# Substitutions in a minibinder against a Leptospira YdhG-like protein

The starting design was a 68-residue minibinder that laid its first helix across strands and loops of the target, a YdhG-like domain-containing protein from Leptospira. All structures and binding changes described here were computed, and none was checked by measurement.

Target sequence: MTQKKNHFQKFTNQDVAETFADYSPSVREKLFHLRELIFETAKEAQGVGKVEEVLKWGQPSYITPESKSGTTIRIDALKGESKEYAIFFHCQTDLISRFRKLYPKKFRFEGNRSIIFSENTKIPEKELKQCISFALTYHSDKKKKLN

Starting design: QRFRPPGGEPYTREDLDYMMDQMLDDLSWALYLIERAGGEEAERLKRELRRNMRAAMADYLEALENLQ

The two are predicted to dock like this:
């Protein structure tokens, strides 16, 4: 039975849509789930506004150019037969370091940019949405109130 | 310290900071991918990185010239 409902956020970038179409069906469903969490978190977080979906270096990427509130988030399938996929954060930030301290046993971290999932891993959605929120508000969190 | 008056300027310091963040993100990812690639794919990525960084720096410098 194929998955039926992964269309809550329409694609506005054809290159991203084609990239999603090229993933294997099982990994594509997982990447749709990550995509949904990104857009859902952006709606819930104050000050983020519109998330723009673009293709950067072959990867679906999520940026906040209008609000300038956050850093880039990426998602992608990992190469090989592993059916692994990941969400990536800007490696020049302290985000992964913070996530390791907050959630030392919730995720499989790799280096200073990656949270990696296998096809059979249950995503800790609450904790992942918190990580996504920190990325989407990264710059606005660092800035002092101006008014 | 006085705030500058609003209006007129197409770019702010906030714009410059965001642009720099985006350039550093692109650079670090391109280098990661180049390191993992080999042969012709690495060379293609280097050419694309060169083009992207030149364009991004030109935009940044234009924004800097209009920062007032």
């Amino acid at each position: 039975m194929t998955q039926k409902k992964n269309h809550f956020q329409k694609f506005t970038n054809q290159d991203v849509a084609e990239t999603f179409a090229d993933y294997s069906p099982s990994v594509r469903e997982k990447l749709f789930h990550l995509r949904e969490l990104i857009f859902e978190t952006a709606k819930e977080a104050q000050g983020v506004g519109k998330v723009e979906e673009v293709l950067k270096w072959g990867q679906p990427s999520y940026i906040t150019p209008e609000s300038k509130s956050g850093t880039t988030i990426r998602i992608d399938a990992l190469k090989g037969e592993s059916k692994e996929y990941a969400i990536f954060f800007h490696c020049q930030t302290d985000l992964i370091s913070r996530f390791r301290k907050l959630y030392p046993k919730k995720f499989r971290f790799e280096g200073n940019r990656s949270i990696i999932f296998s096809e059979n891993t249950k995503i800790p959605e609450k904790e992942l949405k918190q990580c996504i929120s920190f990325a989407l508000t990264y710059h606005s969190d660092k800035k002092k109130k101006l008014n | 310290q006085r705030f500058r008056p609003p209006g007129g300027e197409p770019y702010t310091r906030e714009d410059l900071d965001y642009m720099m963040d985006q350039m550093l993100d692109d650079l670090s990812w391109a280098l990661y991918l180049i390191e993992r690639a080999g042969g012709e794919e690495a060379e293609r990525l280097k050419r694309e990185l060169r083009r992207n960084m030149r364009a991004a720096m030109a935009d940044y410098l234009e924004a800097l010239e209009n920062l007032q």

At one end of helix 1, binder E14, D15 and Y18 gathered around target K68. In the middle, binder D21 hydrogen bonded to target H90 and H139, while binder D25 and D26 formed salt bridges with target R74. Farther along, binder W29 lay against target Q59, R74, F88 and R113. Both helices met target W57, through binder A30, L33, L45, E48 and L49.

Each trial applied substitutions to the working design, the best so far, and they were carried forward only if predicted binding improved. Substituted positions always belong to the binder.

## Trial 1

Variant F3Y/W29M/N52H, modelled against the target, showed a predicted gain in affinity and became the working design. On helix 1, flexible M29 kept the tryptophan's partners and also reached target W57. On helix 2, H52 rested against that same ring, which the asparagine had only grazed, although binder L45 lost touch with it. In the loop, Y3 settled on target P65, where F3 had found no lasting partner. The added packing may explain the gain, but no substitution was tested alone.

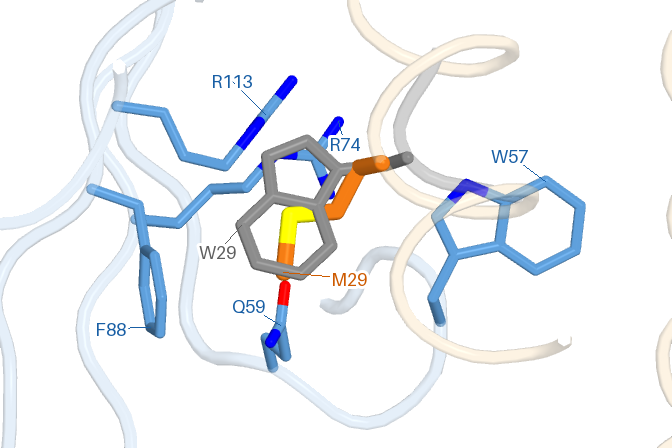
W29M among target W57, Q59, R74, F88 and R113, with the old side chain in gray, the new one in orange and target residues in blue. These views use one predicted model apiece and draw its polar contacts as dashes; the text follows the consensus of the predictions, so the two can differ.

## Trial 2

In the R4K/L24R/E48R variant, predicted recognition of the target was poorer than in the working design. Loop position 4 had no stable contact either way, position 24 stayed at the fringe near target H90, and R48 still lay against target W57. Binder D26 and M29, however, lost contacts with that tryptophan. The extra positive charge may have suited this lysine- and arginine-rich site poorly.

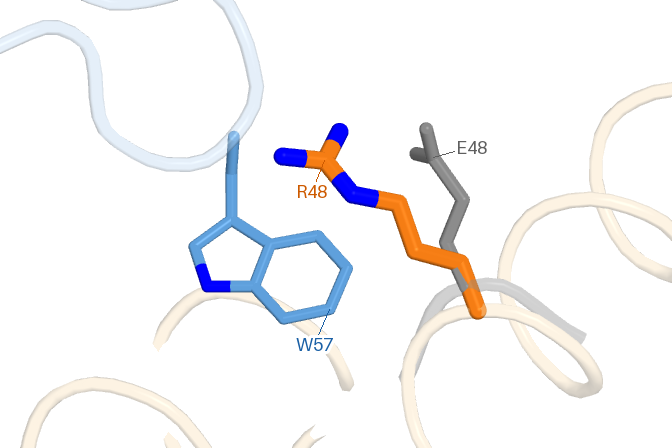
E48R beside target W57.

## Trial 3

The predicted effect of Y18L, D26Y and M29D on binding was strongly negative. The binder could not be placed reliably, so only the old contacts offer clues. Y18 had covered target T64, P65 and K68, and D26 had paired with target K56 and R74. Removing those salt bridges was plausibly costly, as was putting a charge where M29 had touched the rings of target W57 and F88.

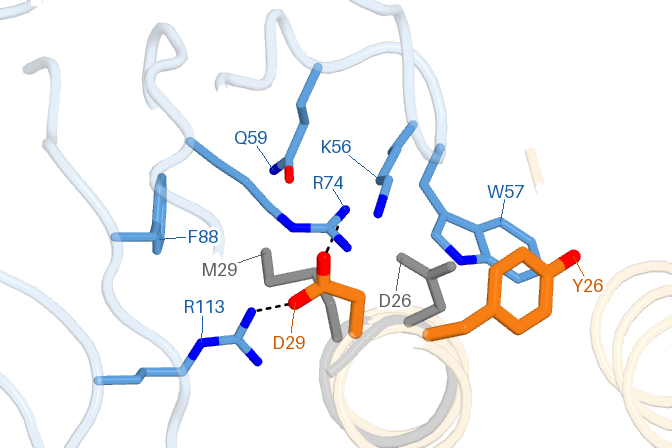
M29D and D26Y with target K56, W57, R74 and F88.

## Trial 4

Given D26W, M29N and R36N, binding was expected to be greatly diminished. W26 lay against target K56 and W57 but could not replace the aspartate's salt bridges. Polar N29 hydrogen bonded to target Q59 and R113 while giving up F88, and N36 lost the arginine's faint contact with target E110. The binder also shifted, suggesting that the new contacts were no substitute for the old charge pairing and nonpolar packing.

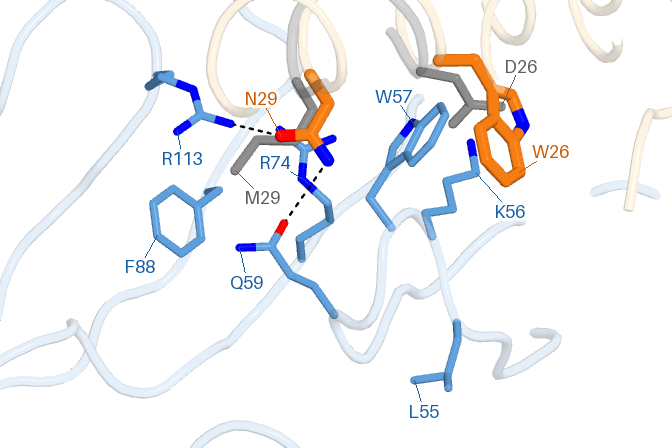
M29N and D26W with target K56, W57, Q59, R74, F88 and R113.

## Trial 5

Adding P6I, D25P and E48D was predicted to make binding much weaker. In the loop, I6 touched target P65 as well as E66, and D48 stayed on target W57. P25 remained against target H90 but lost the salt bridge to R74 and the packing with T72. Proline also lacks the amide hydrogen that a helix needs, so it may have strained the middle of helix 1.

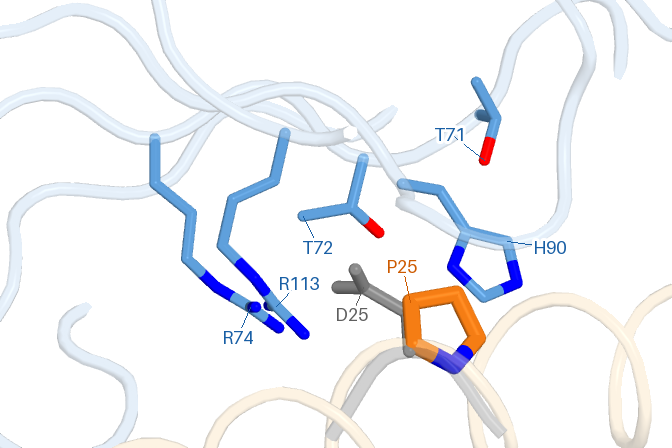
D25P near target T72, R74 and H90.

## Trial 6

Variant E14A/Y18R/D26E showed a computed loss in affinity. A14 gave up the glutamate's salt bridge to target K143 and its packing with K68. R18 contacted target K68 but no longer covered T64 and P65, and binder Y3 and P6 came away from the same target loop. E26 kept both salt bridges, which points tentatively to the other two substitutions.

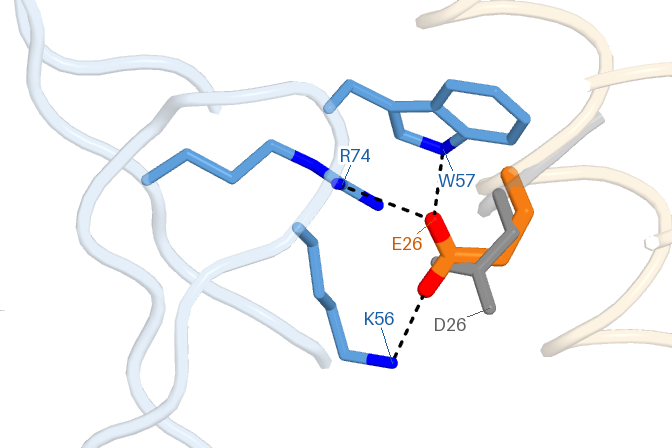
D26E with target K56, W57 and R74.

## Trial 7

In the D25E/D26F/L33K variant, modelled recognition fell below that of the working design. E25 reproduced the aspartate's contacts, though binder D21 lost its hydrogen bonds to target H90. K33 stayed on target W57 and added Q59. F26 also met target W57, but at the price of the salt bridges to K56 and R74, a likely contributor to the decline.

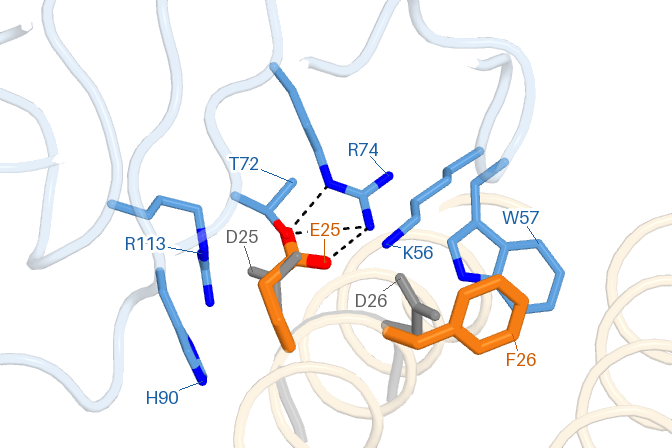
D25E and D26F with target K56, W57, R74 and H90.

## Trial 8

The computed effect of P6R, E14I and D26A was strongly negative, and no trustworthy binding arrangement emerged. Previously, P6 had touched target E66, E14 had paired with target K143, and D26 with target K56 and R74. Removing two acids while adding an arginine probably spoiled the charge match between the surfaces.

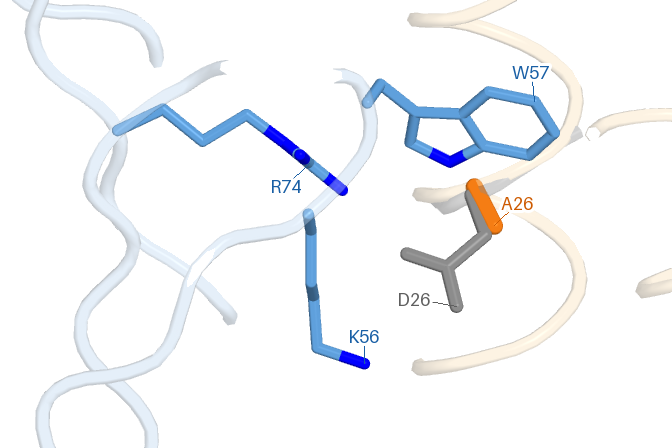
D26A with target K56, W57 and R74.

## Trial 9

Given D26P, E48K and L49W, the prediction was for sharply diminished binding. On helix 2, K48 and W49 both lay against target W57, as their predecessors had. P26 touched that ring too, but lost the backbone hydrogen bond to it and the salt bridges to target K56 and R74. Lost charge pairing and a proline within helix 1 could both have contributed.

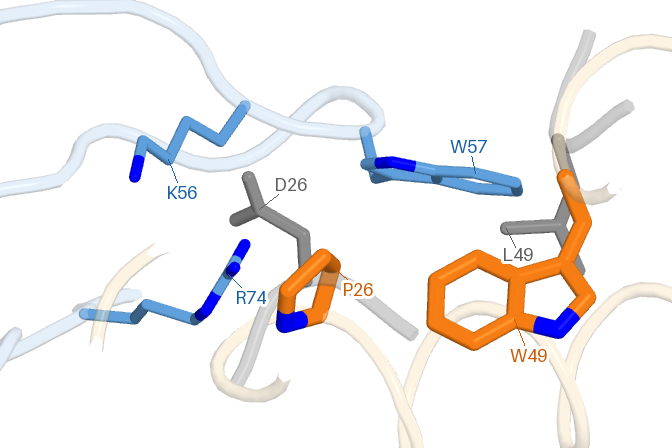
D26P and L49W with target K56, W57 and R74.

## Trial 10

Adding A30G, R36M and L49P was expected to weaken binding greatly. Without the alanine's methyl group, G30 scarcely reached target W57. P49 still touched the ring, but nearby binder H52 no longer did. M36 exchanged a marginal contact with target E110 for one with K79. Glycine and proline both tend to destabilize helices, so the support around target W57 may have loosened from both sides.

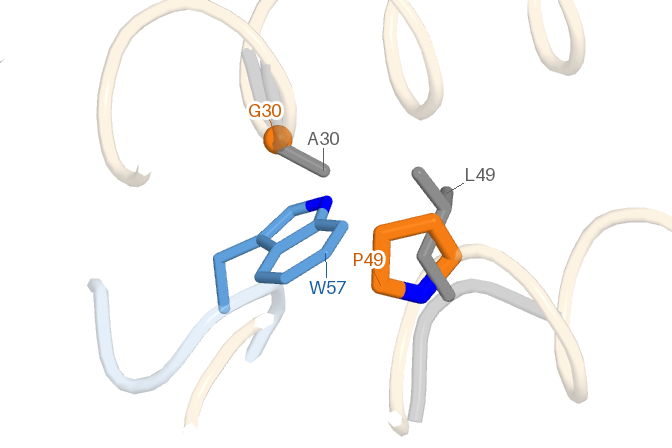
L49P and A30G around target W57.

## Trial 11

Variant D25Y/M29V/A30M showed a large predicted loss in affinity, and its placement was too uncertain to assign contacts. Tyrosine removed the charge that had paired with target R74. Valine is shorter than the methionine that had reached target W57, F88 and R113, while M30 added bulk where alanine had already met target W57. Any of these could have disturbed the fit.

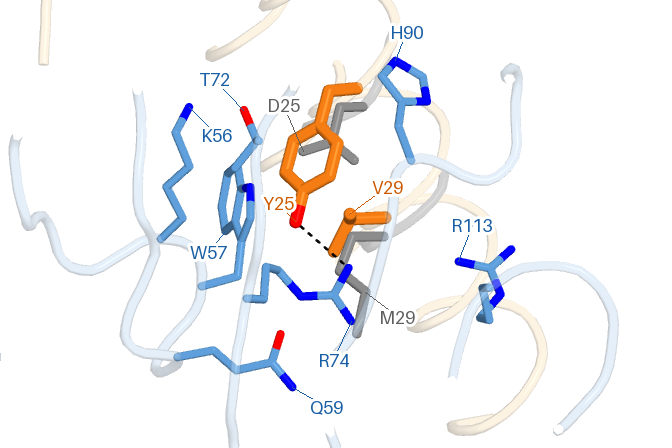
D25Y and M29V with target W57, R74, H90 and R113.

## Trial 12

In the D21E/L24M/D25R variant, predicted recognition was far poorer than in the working design. E21 stayed against target H139 but lost the hydrogen bonds to T71 and H90, and M24 remained peripheral. R25 hydrogen bonded to target T71 but forfeited the salt bridge to R74. Reversing the charge beside that target arginine probably replaced attraction with repulsion.

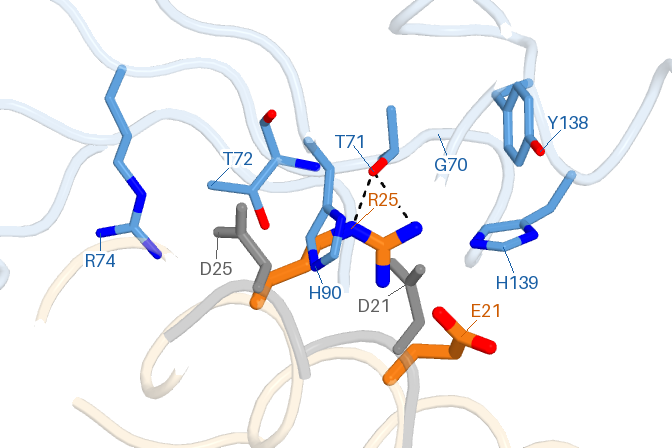
D25R and D21E with target T71, R74, H90 and H139.

## Trial 13

The predicted effect of R13Q, E14D and L24K on binding was positive, and this variant became the working design. All three lay on helix 1. Position 13 had no lasting contact before or after, D14 kept the glutamate's contacts with target K68 and K143, and K24 only brushed target H90 and Q92. Binder S28 gained a backbone hydrogen bond to target R113, while binder P6 and M29 each lost a contact. These small changes do not clearly explain the gain.

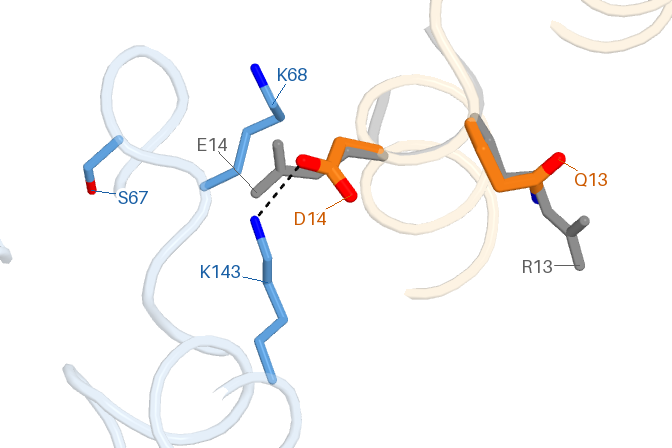
E14D and R13Q near target S67, K68 and K143.

## Trial 14

Given S28A, Y32W and L33M, binding was expected to be essentially unaltered, so the substitutions were not kept. A28 lost the backbone hydrogen bond to target R113. W32 stayed on that arginine and traded the tyrosine's hydrogen bond with target E110 for packing against F88. M33 touched target Q59 as well as W57. The extra packing may have roughly offset the lost hydrogen bonds.

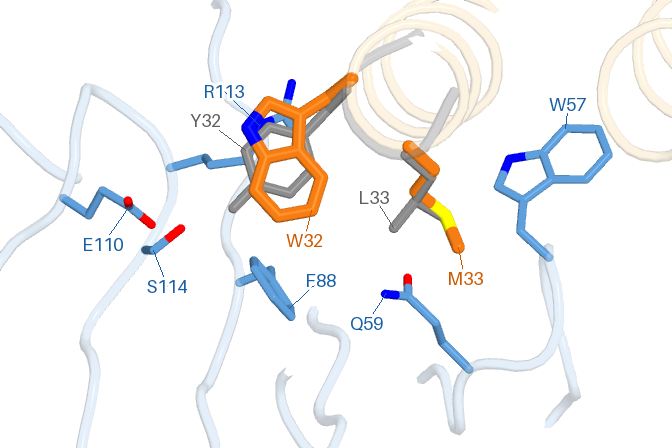
Y32W and L33M with target W57, Q59, F88, E110 and R113.

## Trial 15

Adding Q22D, Y32F and E48Q was predicted to make binding weaker. D22 swapped a hydrogen bond to target T72 for a salt bridge with K56, and Q48 stayed on target W57. Lacking the hydroxyl, F32 lost the hydrogen bond to target E110 and made only glancing contact with R113. The new salt bridge apparently did not make up for these losses.

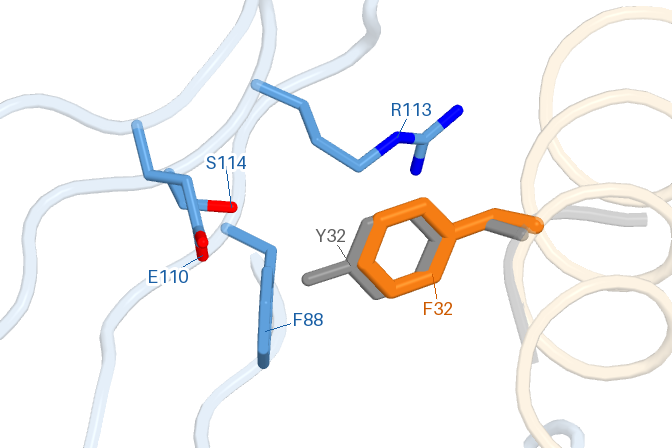
Y32F near target F88, E110 and R113.

## Trial 16

Variant Y18D/D21N/H52N showed a large computed loss in affinity. Small, charged D18 hardly reached target K68 and left T64 and P65 uncovered. N21 kept the backbone hydrogen bond to target H90 but lost the aspartate's other bonds to T71, H90 and H139. N52 still lay against target W57, so the two helix 1 substitutions seem the likelier causes.

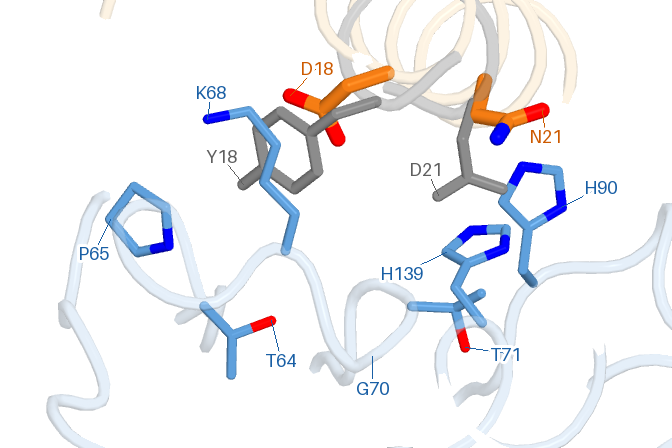
D21N and Y18D with target T64, P65, K68, T71, H90 and H139.

## Trial 17

In the E9S/Y18W/E48R variant, modelled recognition was poorer than in the working design. Loop position 9 remained without a stable partner, and R48 stayed on target W57. W18 kept the tyrosine's partners and added target I63, but binder Y3 and D14 lost their packing on that part of the target. The larger ring may have displaced its neighbors, or the shift toward positive charge may have hurt, as suspected in trial 2.

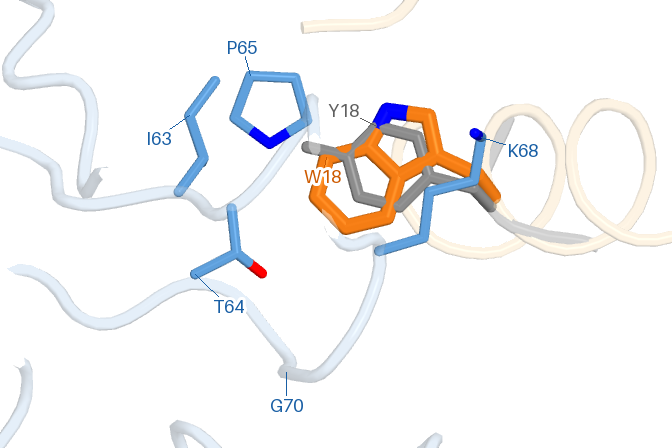
Y18W with target I63, T64, P65 and K68.

## Trial 18

The predicted effect of Y18I, D26S and M29L was strongly negative, leaving no dependable model of the complex. The substitutions removed the ring that had covered target P65, the acid that had paired with target K56 and R74, and the unbranched chain that had reached target W57 and F88. Their separate effects could not be resolved.

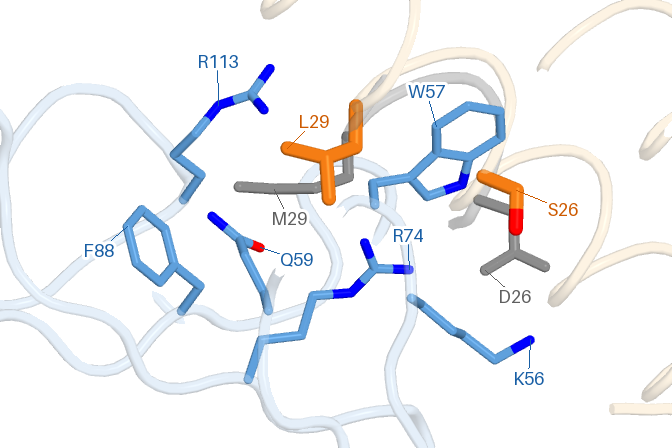
M29L and D26S with target K56, W57, R74 and F88.

## The final design and what the target favors

The best design came from trial 13. It carried F3Y, R13Q, E14D, L24K, W29M and N52H, and was predicted to bind far better than the start, with a confidently modelled interface.

Final design: QRYRPPGGEPYTQDDLDYMMDQMKDDLSMALYLIERAGGEEAERLKRELRRHMRAAMADYLEALENLQ

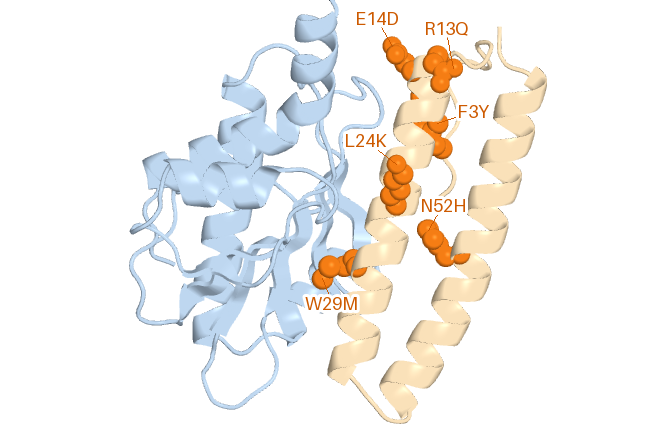
The final complex, with the target in pale blue, the binder in pale orange and side chains that differ from the start as orange spheres.

Because substitutions always came in groups, preferences at single positions are inferences. Above all, the predictions favored an acidic face on helix 1: binder D21 for target T71, H90 and H139, binder D25 for target R74, and binder D26 for target K56 and R74. Acids at binder positions 14 and 15 added pairing with target K143 and K68.

Around those charges, the predictions favored tyrosines at binder positions 3 and 18 against target P65, and methionine at binder position 29 between target W57 and F88. Binder Y32 suited target E110 and R113, though a variant with tryptophan there fared about equally. Target W57 was best enclosed by binder A30, L33, E48, L49 and H52, a mix of small, aliphatic and polar side chains.

The predictions disfavored variants that removed the acid at binder position 21, 25 or 26, replaced Y18, put a positive charge at 48, or introduced proline or glycine into the contacting helices.